The target is the ABM domain-containing protein from Comamonadaceae: MRAVMVRYRVKPEMAAENERLVRAVYAELQAVKPAGLSYQTHKLADGVSFVHVAMYGDGVLESPLPGLTAFKAFTADIKARCDELPVTQELQPIGFFSSLS
The starting binder is a nanobody, with residues numbered sequentially along the chain shown: QVQLQESGGGLVQAGGSLRLSCAVSGSISSILSLDWYRQAPGKQRELVASLYSSGSTDYADSVKGRFTITRDNAKNTVYLQMNSLKPEDTAVYYCHAFVLLGDFRTAFREYWGQGTQVTVSS

Predicted starting complex, target first:
Amino acid sequence: MRAVMVRYRVKPEMAAENERLVRAVYAELQAVKPAGLSYQTHKLADGVSFVHVAMYGDGVLESPLPGLTAFKAFTADIKARCDELPVTQELQPIGFFSSLS
Amino acid sequence: QVQLQESGGGLVQAGGSLRLSCAVSGSISSILSLDWYRQAPGKQRELVASLYSSGSTDYADSVKGRFTITRDNAKNTVYLQMNSLKPEDTAVYYCHAFVLLGDFRTAFREYWGQGTQVTVSS
């Protein structure tokens, strides 16, 4: 199990657009249902900071995210939307539990 | 995994023109934007121009209408055409790439060139 976190801050006037682009990624994920991915995105209380967490199952050699049309659209201009650019941090998974459905 | 090499800096009189080049190699398909930054002595590095993978461009207000960022895909080279140069444009200019690695991670990375000096005399 491998995991990464991405954190960034968008310009206030771009927050709605960033959220729209992220929601399109999730619509595509719901349609494609790629195997071996757990993915979540959260907007922080300041309304402009976003955190994405991705977890990949053992044996996943490539992330399915860059192949999604909506993910390409989300990432293409992300630098233009940001006051603080995305930073990726590798995470060591310690545990995972969910009973949400 | 992206290499950037600037050239074309030098000394030019105010009102003159100069074209900077940035040769790009390595994992070019992973690049989300190619950018020019500049840093004058005693100042913070500032964004000058961006060229996004979408084809869109952005410019700092101080250079709009005078500077143009372009790309030659055949040569894998990004240019900054600088016209109507002013003494306040004097700085080290850096080529920059903002990259998304597409392996098992979705890792954002930044790569920087070594910089090229532009000096505008009054």
């Amino acid at each position: 199990m491998r995991a990464v976190m991405v954190r960034y801050r968008v310009k206030p006037e771009m927050a709605a657009e960033n959220e729209r682009l992220v929601r399109a990624v999730y619509a595509e994920l719901q349609a494609v249902k790629p195997a071996g991915l757990s993915y979540q995105t959260h907007k922080l209380a300041d309304g402009v900071s976003f955190v994405h967490v991705a977890m990949y199952g053992d044996g996943v050699l490539e992330s399915p995210l860059p192949g999604l049309t909506a993910f390409k659209a989300f990432t293409a201009d992300i630098k233009a939307r940001c006051d603080e650019l995305p930073v990726t941090q590798e995470l060591q998974p310690i545990g995972f539990f969910s009973s949400l459905s | 995994q992206v290499q950037l090499q600037e050239s074309g800096g030098g000394l030019v009189q105010a009102g003159g023109s100069l074209r900077l080049s940035c040769a790009v190699s390595g994992s070019i398909s992973s690049i989300l934007s190619l950018d020019w930054y500049r840093q004058a002595p005693g100042k913070q590095r500032e964004l000058v121009a961006s060229l996004y993978s979408s084809g869109s461009t952005d410019y700092a207000d101080s250079v709009k209408g005078r500077f143009t960022i372009t790309r030659d895909n055949a040569k894998n080279t990004v240019y900054l055409q600088m016209n109507s140069l002013k003494p306040e444009d004097t700085a080290v200019y850096y080529c920059h790439a903002f990259v998304l690695l597409g392996d098992f991670r979705t890792a954002f990375r930044e790569y920087w060139g070594q910089g090229t000096q532009v000096t505008v005399s009054s």
Every structure and every binding effect described here is a computational inference; none has been observed in an experiment.

Step 1 makes a single swap in CDR1 of the nanobody, S33->R. It is predicted to be strongly deleterious, so the starting design remains the reference. In that design S33 is a small polar residue that only grazes the target's K79. With arginine in its place, the model no longer settles on a reliable placement for the nanobody, so no new contacts can be described. A plausible reason is that a long, positively charged side chain is poorly suited to a spot beside a lysine, which is also positive.

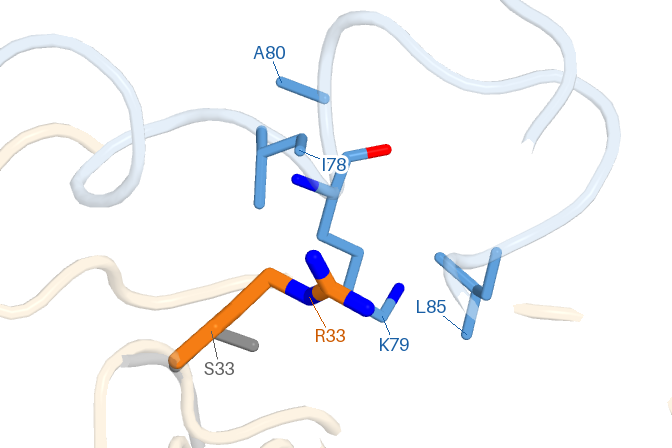
S33->R near target residues I78, K79, A80 and L85 (blue), with the old side chain in gray and the new one in orange, the variant being laid onto the earlier design's pose. Throughout, dashed lines are the polar contacts of just the one model drawn; the discussion ignores those that don't recur across predictions.

Step 2 turns to CDR3 with the swap F108->Y. It is predicted to be essentially neutral, and the reference does not change. F108 rests against the target's V6, I78 and P86, while its backbone hydrogen-bonds to T88. Y108 keeps V6, P86 and the backbone hydrogen bond, and gives up only I78. The two side chains are both aromatic and close in size, which probably explains why the calculation hardly separates them.

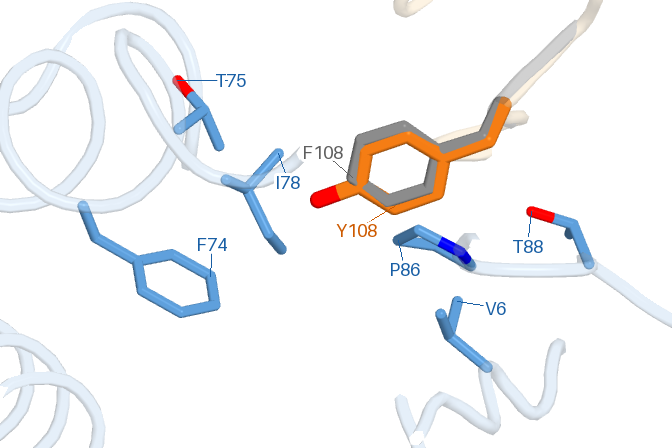
F108->Y beside target residues V6, F74, T75, I78, P86 and T88.

Step 3 combines three CDR3 swaps, F98->D + R105->Y + E110->M. The calculation strongly disfavors the combination, and the starting design is still the reference. Before the change, F98 covers the target's K79, L85 and P86; R105 lies against V4 and forms a salt bridge with E90; E110 has only a marginal contact with L85. Afterwards the predicted placement is unreliable, and none of these contacts can be traced. The loss of a nonpolar ring at 98 and of a positive charge at 105 could each contribute, but the three swaps are not separated.

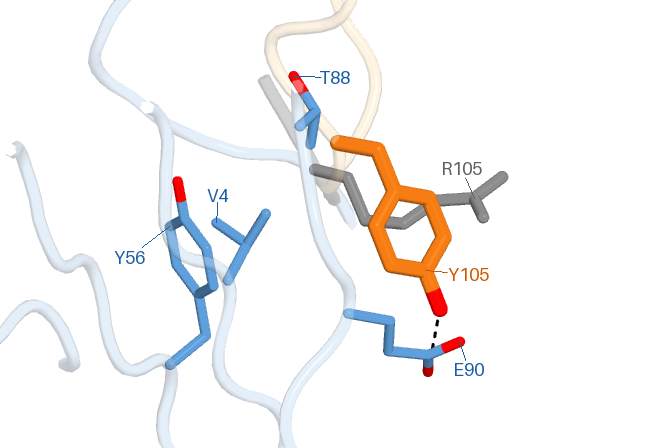
R105->Y beside target residues V4, Y56, T88 and E90.

Step 4 joins a CDR1 swap to two in CDR3: S29->I + D103->R + F108->Y. The result is a better predicted binder, and it becomes the new reference. S29 has no lasting contact with the target, whereas I29 lies against P66. D103 shares a backbone-to-backbone hydrogen bond with S63; R103 has only slight contact with L61 and E62. Y108 touches V6, T75 and P86 and keeps its backbone hydrogen bond to T88. Elsewhere, the side chain of S53 gains a hydrogen bond to the backbone of A76, and E110 now rests on L85. Since F108->Y alone was neutral, the gain more likely involves the other two swaps, perhaps through the nonpolar match between I29 and P66, though their shares are unknown.

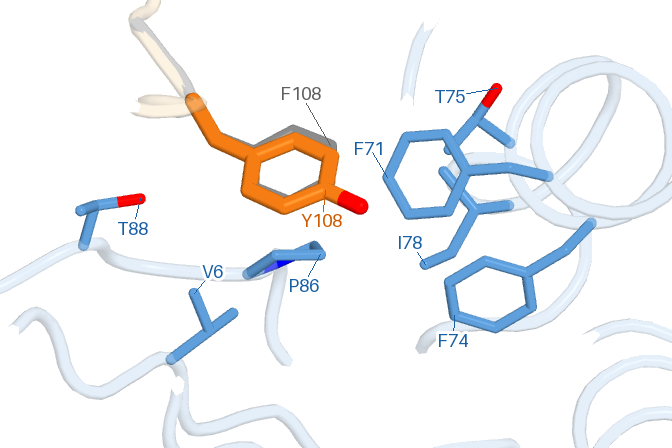
F108->Y beside target residues V6, F71, F74, T75, I78, P86 and T88.

Step 5 pairs a CDR2 swap with one in CDR3, S53->T + Y108->A. Together they are predicted to be strongly deleterious, and the reference from step 4 stands. S53 has been hydrogen-bonding to the backbone of A76, and Y108 has been filling the area around V6, T75 and P86. The modelled variant has no dependable placement, so the fate of either contact is unclear. Alanine is far smaller than tyrosine and cannot cover the same nonpolar surface, which may account for much of the loss, but T53 could also contribute.

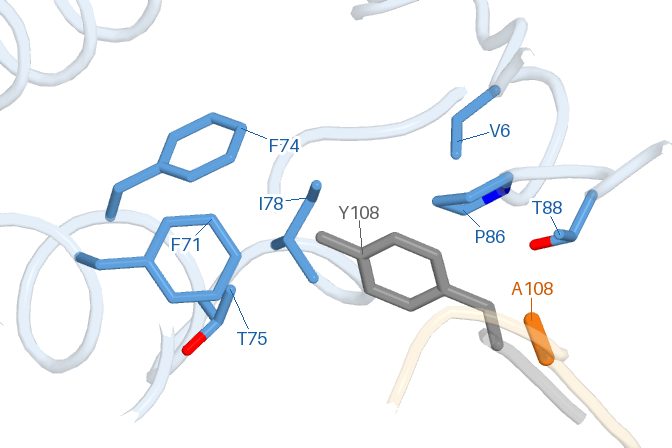
Y108->A beside target residues V6, F71, F74, T75, I78, P86 and T88.

Step 6 tests one CDR3 swap, E110->L. It makes a poorer predicted binder, so the step 4 design stays as the reference. The outcome is surprising from the contacts alone. E110 lies against L85, and L110 reaches both L85 and V87. F98 also gains I78, T106 gains a hydrogen bond to S63, and Y108 forms a backbone-to-backbone hydrogen bond with T88. Nothing in this list explains the decline; it is a reminder that a longer tally of contacts need not mean stronger predicted binding.

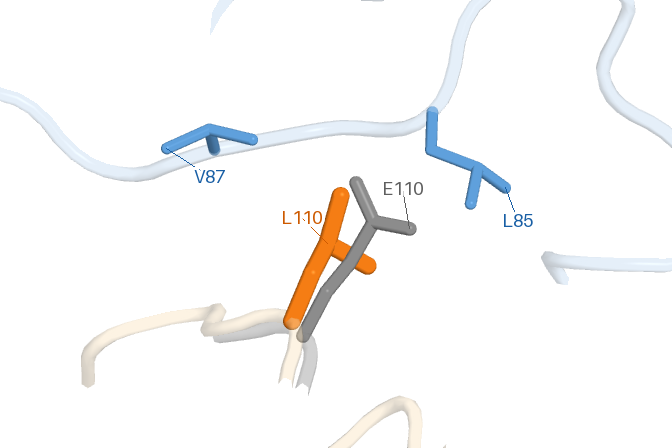
E110->L beside target residues L85 and V87.

Step 7 makes two nearby swaps in CDR3, F104->R + T106->P. The pair is predicted to be beneficial and becomes the new reference. F104 rests on the target's R2 and L61; R104 keeps L61 and lets go of R2, which R105 now contacts instead. T106 has only light contacts, spread over V4, Y56, S63, P66 and T88, while P106 sits more firmly against S63 and P66. Proline's nonpolar ring is a reasonable partner for P66, but the two swaps are not tested apart, so the improvement belongs to the pair.

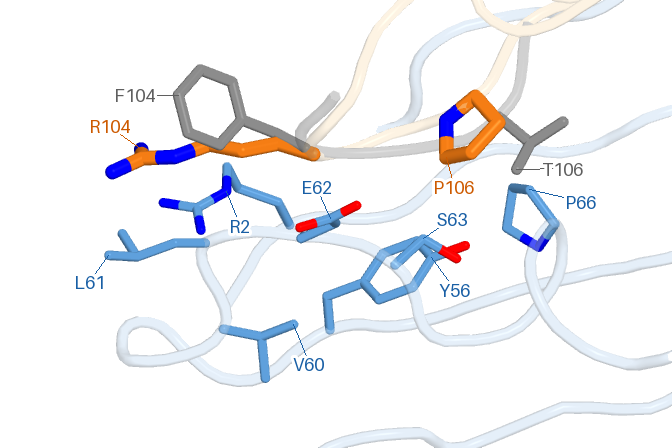
F104->R and T106->P beside target residues R2, Y56, V60, L61, E62, S63 and P66.

Step 8 combines S33->E in CDR1 with R109->Y in CDR3. The calculation strongly disfavors this design, and the step 7 reference is retained. S33 rests on K79, and E33 adds a salt bridge to that same lysine. R103 also gains a salt bridge, with E62. Yet D35 and Y52 both lose their packing against K79. One inference is that a second acidic side chain competes with the nanobody's existing contacts around this lysine, so the new charge pair comes at their expense. Residue 109 has no lasting target contact before or after, though its part in the result is not isolated.

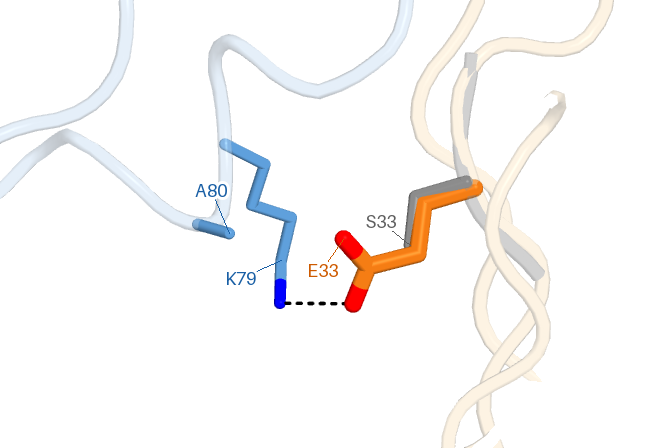
S33->E beside target residues K79 and A80.

Step 9 reverses an earlier CDR3 change with Y108->F. It is predicted to be neutral, and Y108 stays in the reference. Both residues rest on V6, T75 and P86, and both keep the backbone hydrogen bond to T88. As in step 2, an aromatic ring seems to be what matters here, with the tyrosine hydroxyl adding little that the calculation can detect.

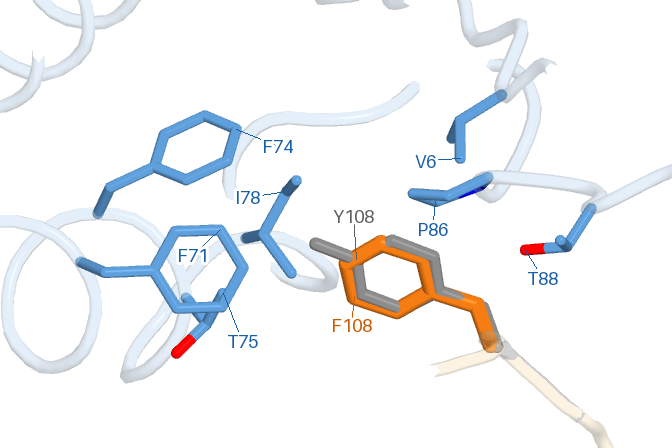
Y108->F beside target residues V6, F71, F74, T75, I78, P86 and T88.

Step 10 makes the CDR3 swap R103->N. The calculation finds almost no difference, and the reference keeps R103. The arginine side chain lies against E62, while its backbone shares a hydrogen bond with the backbone of S63. N103 gives up the contact with E62 but keeps the link to S63. Arginine's charge therefore appears dispensable here, perhaps because the backbone contact survives without it.

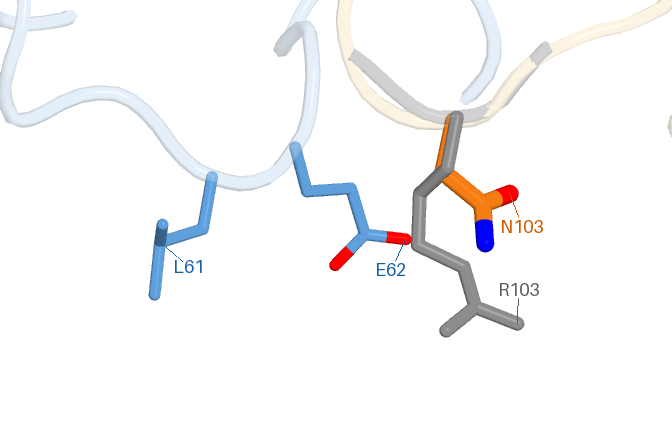
R103->N beside target residues L61 and E62.

Step 11 makes the CDR2 swap D58->S. This too is predicted to be neutral, and the reference is unchanged. D58 has only a faint contact with A80, and S58 has no lasting contact with the target. With so little at stake at the start, a small effect is what one would expect.

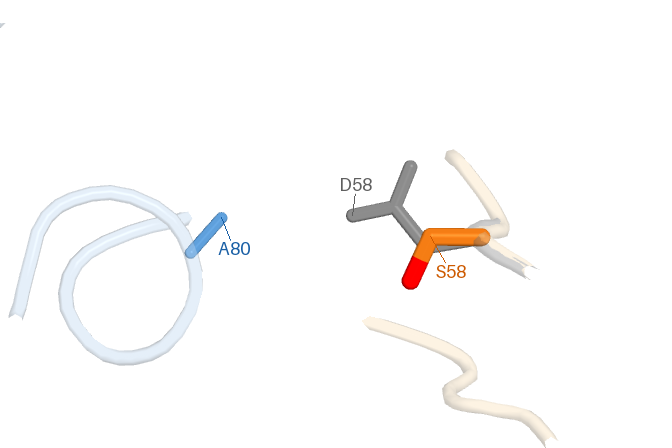
D58->S beside target residue A80.

Step 12 joins one CDR2 swap to two in CDR3: S50->D + R105->Y + E110->L. The combination is a far poorer predicted binder, and the step 7 design remains the reference. D50 replaces a hydrogen bond to K79 with a salt bridge. R105 has been pairing with E90 and lying against R2, V4 and Y56; Y105 touches V4, Y56, T88 and E90, with a hydrogen bond to E90 in place of the salt bridge. L110 still rests on L85. Meanwhile D35 loses its packing on K79, Y37 its hydrogen bond to K79, and R104 its contact with L61. Losing the positive charge opposite E90 is a likely cost, but the share of each swap remains open.

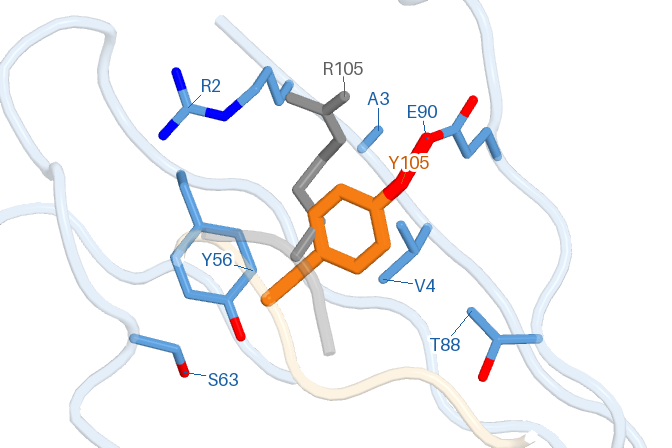
R105->Y beside target residues R2, A3, V4, Y56, S63, T88 and E90.

Step 13 alters CDR1 twice, with I29->L + S33->P. The pair is predicted to be strongly deleterious, and the reference is kept. I29 lies against P66 and S33 against K79; in the variant, neither contact can be assigned because the model finds no trustworthy placement. Leucine is nonpolar and similar in size to isoleucine, so the rigid proline at 33 is the likelier source of trouble, though this remains an inference from a paired change.

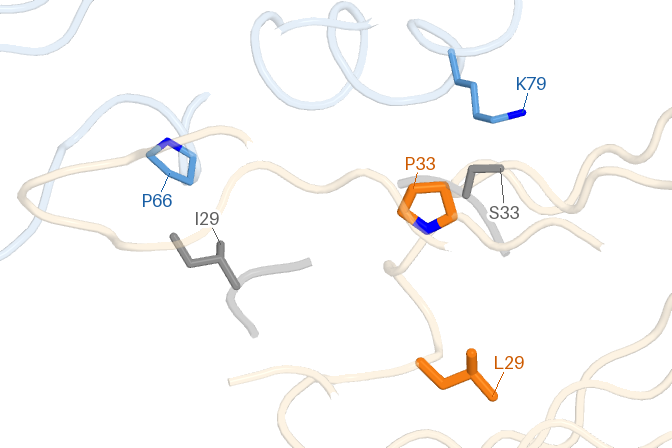
I29->L and S33->P near target residues P66 and K79, the variant being laid onto the earlier design's pose.

Step 14 makes the CDR2 swap S53->G. It is favored by the calculation and gives the new reference. The side chain of S53 hydrogen-bonds to the backbone of A76. G53 has no side chain to do this, but its own backbone forms a hydrogen bond with the backbone of A76 instead. Next to it, the backbone of S54 gains a hydrogen bond to D77, while Y37 loses its hydrogen bond to K79. Glycine's small size probably lets this part of the loop lie closer to the target, and here the effect belongs to a single swap.

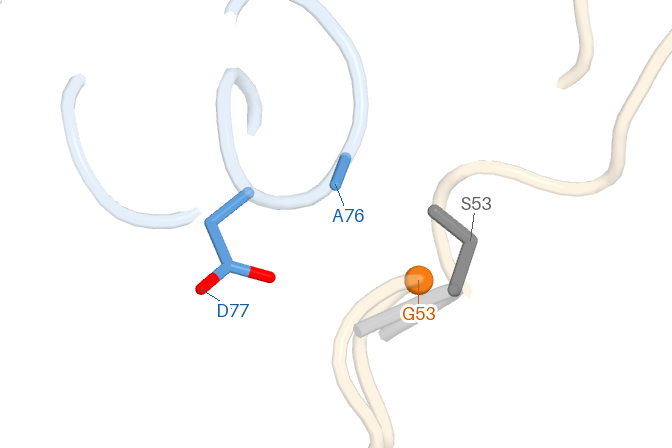
S53->G beside target residues A76 and D77.

Step 15 combines S33->A in CDR1 with S50->Y + G53->M in CDR2. The calculation strongly disfavors the set, and the step 14 design stays as the reference. S33 rests on K79, S50 makes slight contact with the same lysine, and G53 holds its backbone hydrogen bond with A76. None of these can be followed into the variant, whose placement is uncertain. Two much larger side chains in CDR2 may simply be hard to fit, but the contribution of each swap is unknown.

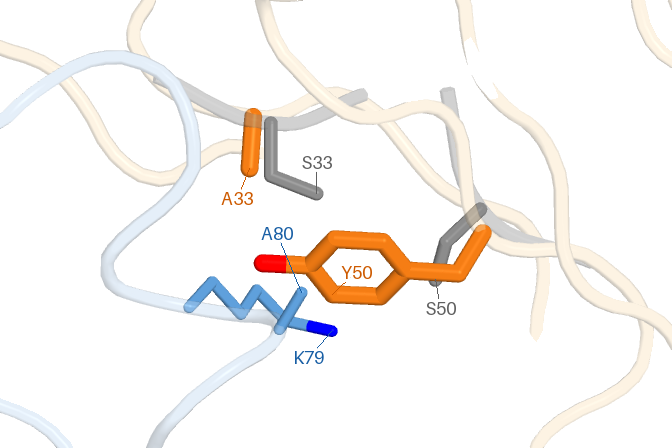
S33->A and S50->Y near target residues K79 and A80, the variant being laid onto the earlier design's pose.

Step 16 pairs I29->D in CDR1 with G53->I in CDR2. The design is predicted to be far poorer, and the reference does not move. I29 loses its contact with P66 once it becomes aspartate, and I53 no longer makes the backbone hydrogen bond with A76. The disruption spreads: S33 and Y52 come away from K79, and the backbone of S54 loses D77. A charged group is a poor match for P66, and a bulky one is a poor substitute for glycine, so both swaps may be at fault.

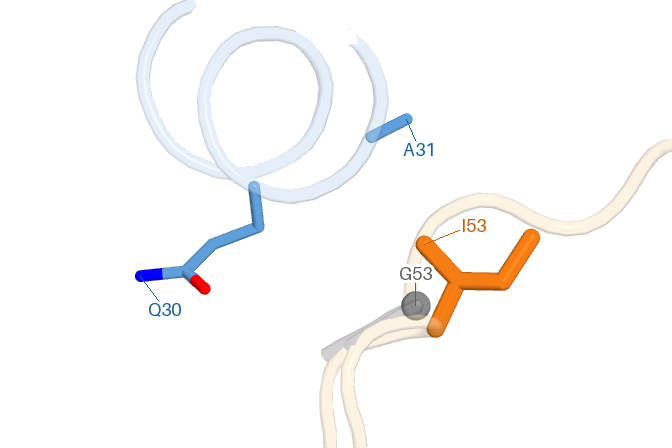
G53->I with target residues Q30 and A31 drawn, the old binder being laid onto the new pose.

The best design overall is the one from step 14, which carries S29->I, S53->G, D103->R, F104->R, T106->P and F108->Y, and is predicted to be a far better binder than the starting nanobody: QVQLQESGGGLVQAGGSLRLSCAVSGSIISILSLDWYRQAPGKQRELVASLYGSGSTDYADSVKGRFTITRDNAKNTVYLQMNSLKPEDTAVYYCHAFVLLGRRRPAYREYWGQGTQVTVSS

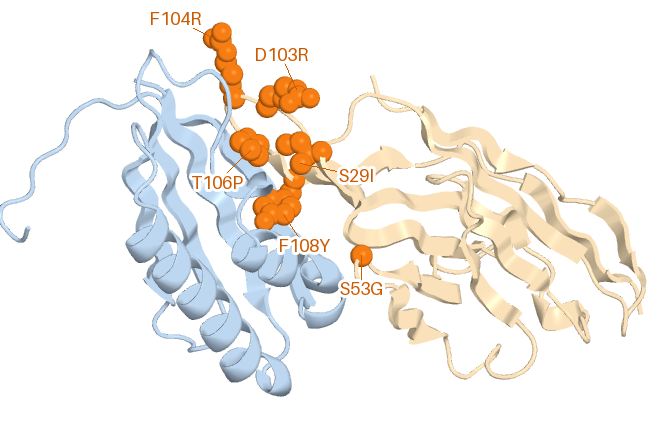
The whole complex, with the target in pale blue, the binder in pale orange, and the side chains that differ from the start shown as orange spheres.

Taken together, the predictions favor a nanobody that meets three kinds of surface on this target. The first is K79, a positive residue served by D35 through a salt bridge and by S33, Y52 and F98 through packing. D35 is never varied, so its importance is inferred from its contacts. Position 33 is best left as serine: arginine alone is strongly disfavored, and glutamate, proline and alanine all appear in combinations that fare badly. The glutamate case also warns that adding another acid near K79 does not guarantee a gain.

The second is the nonpolar surface around V6, T75, L85 and P86. Position 108 needs an aromatic ring, with phenylalanine and tyrosine about equally good and alanine doubtful. F98 covers K79, L85 and P86, and an aspartate there appears only in a failed combination. Position 110 is best kept as glutamate, since leucine alone is predicted to be worse for reasons the contacts do not show.

The third is the edge formed by L61, E62, S63, P66 and E90. A positive side chain at 105 suits E90, and tyrosine appears there only in combinations that do poorly. Isoleucine at 29 and proline at 106 offer nonpolar contact to P66, although each arrives with other swaps. Arginine at 104 is supported only alongside that proline. Position 103 tolerates arginine or asparagine equally, and position 58 is similarly forgiving.

Finally, where CDR2 meets A76 and D77, the predictions favor glycine at 53, which leaves the backbone free to bond. Larger residues there are best avoided, though threonine, methionine and isoleucine are tested only alongside other changes.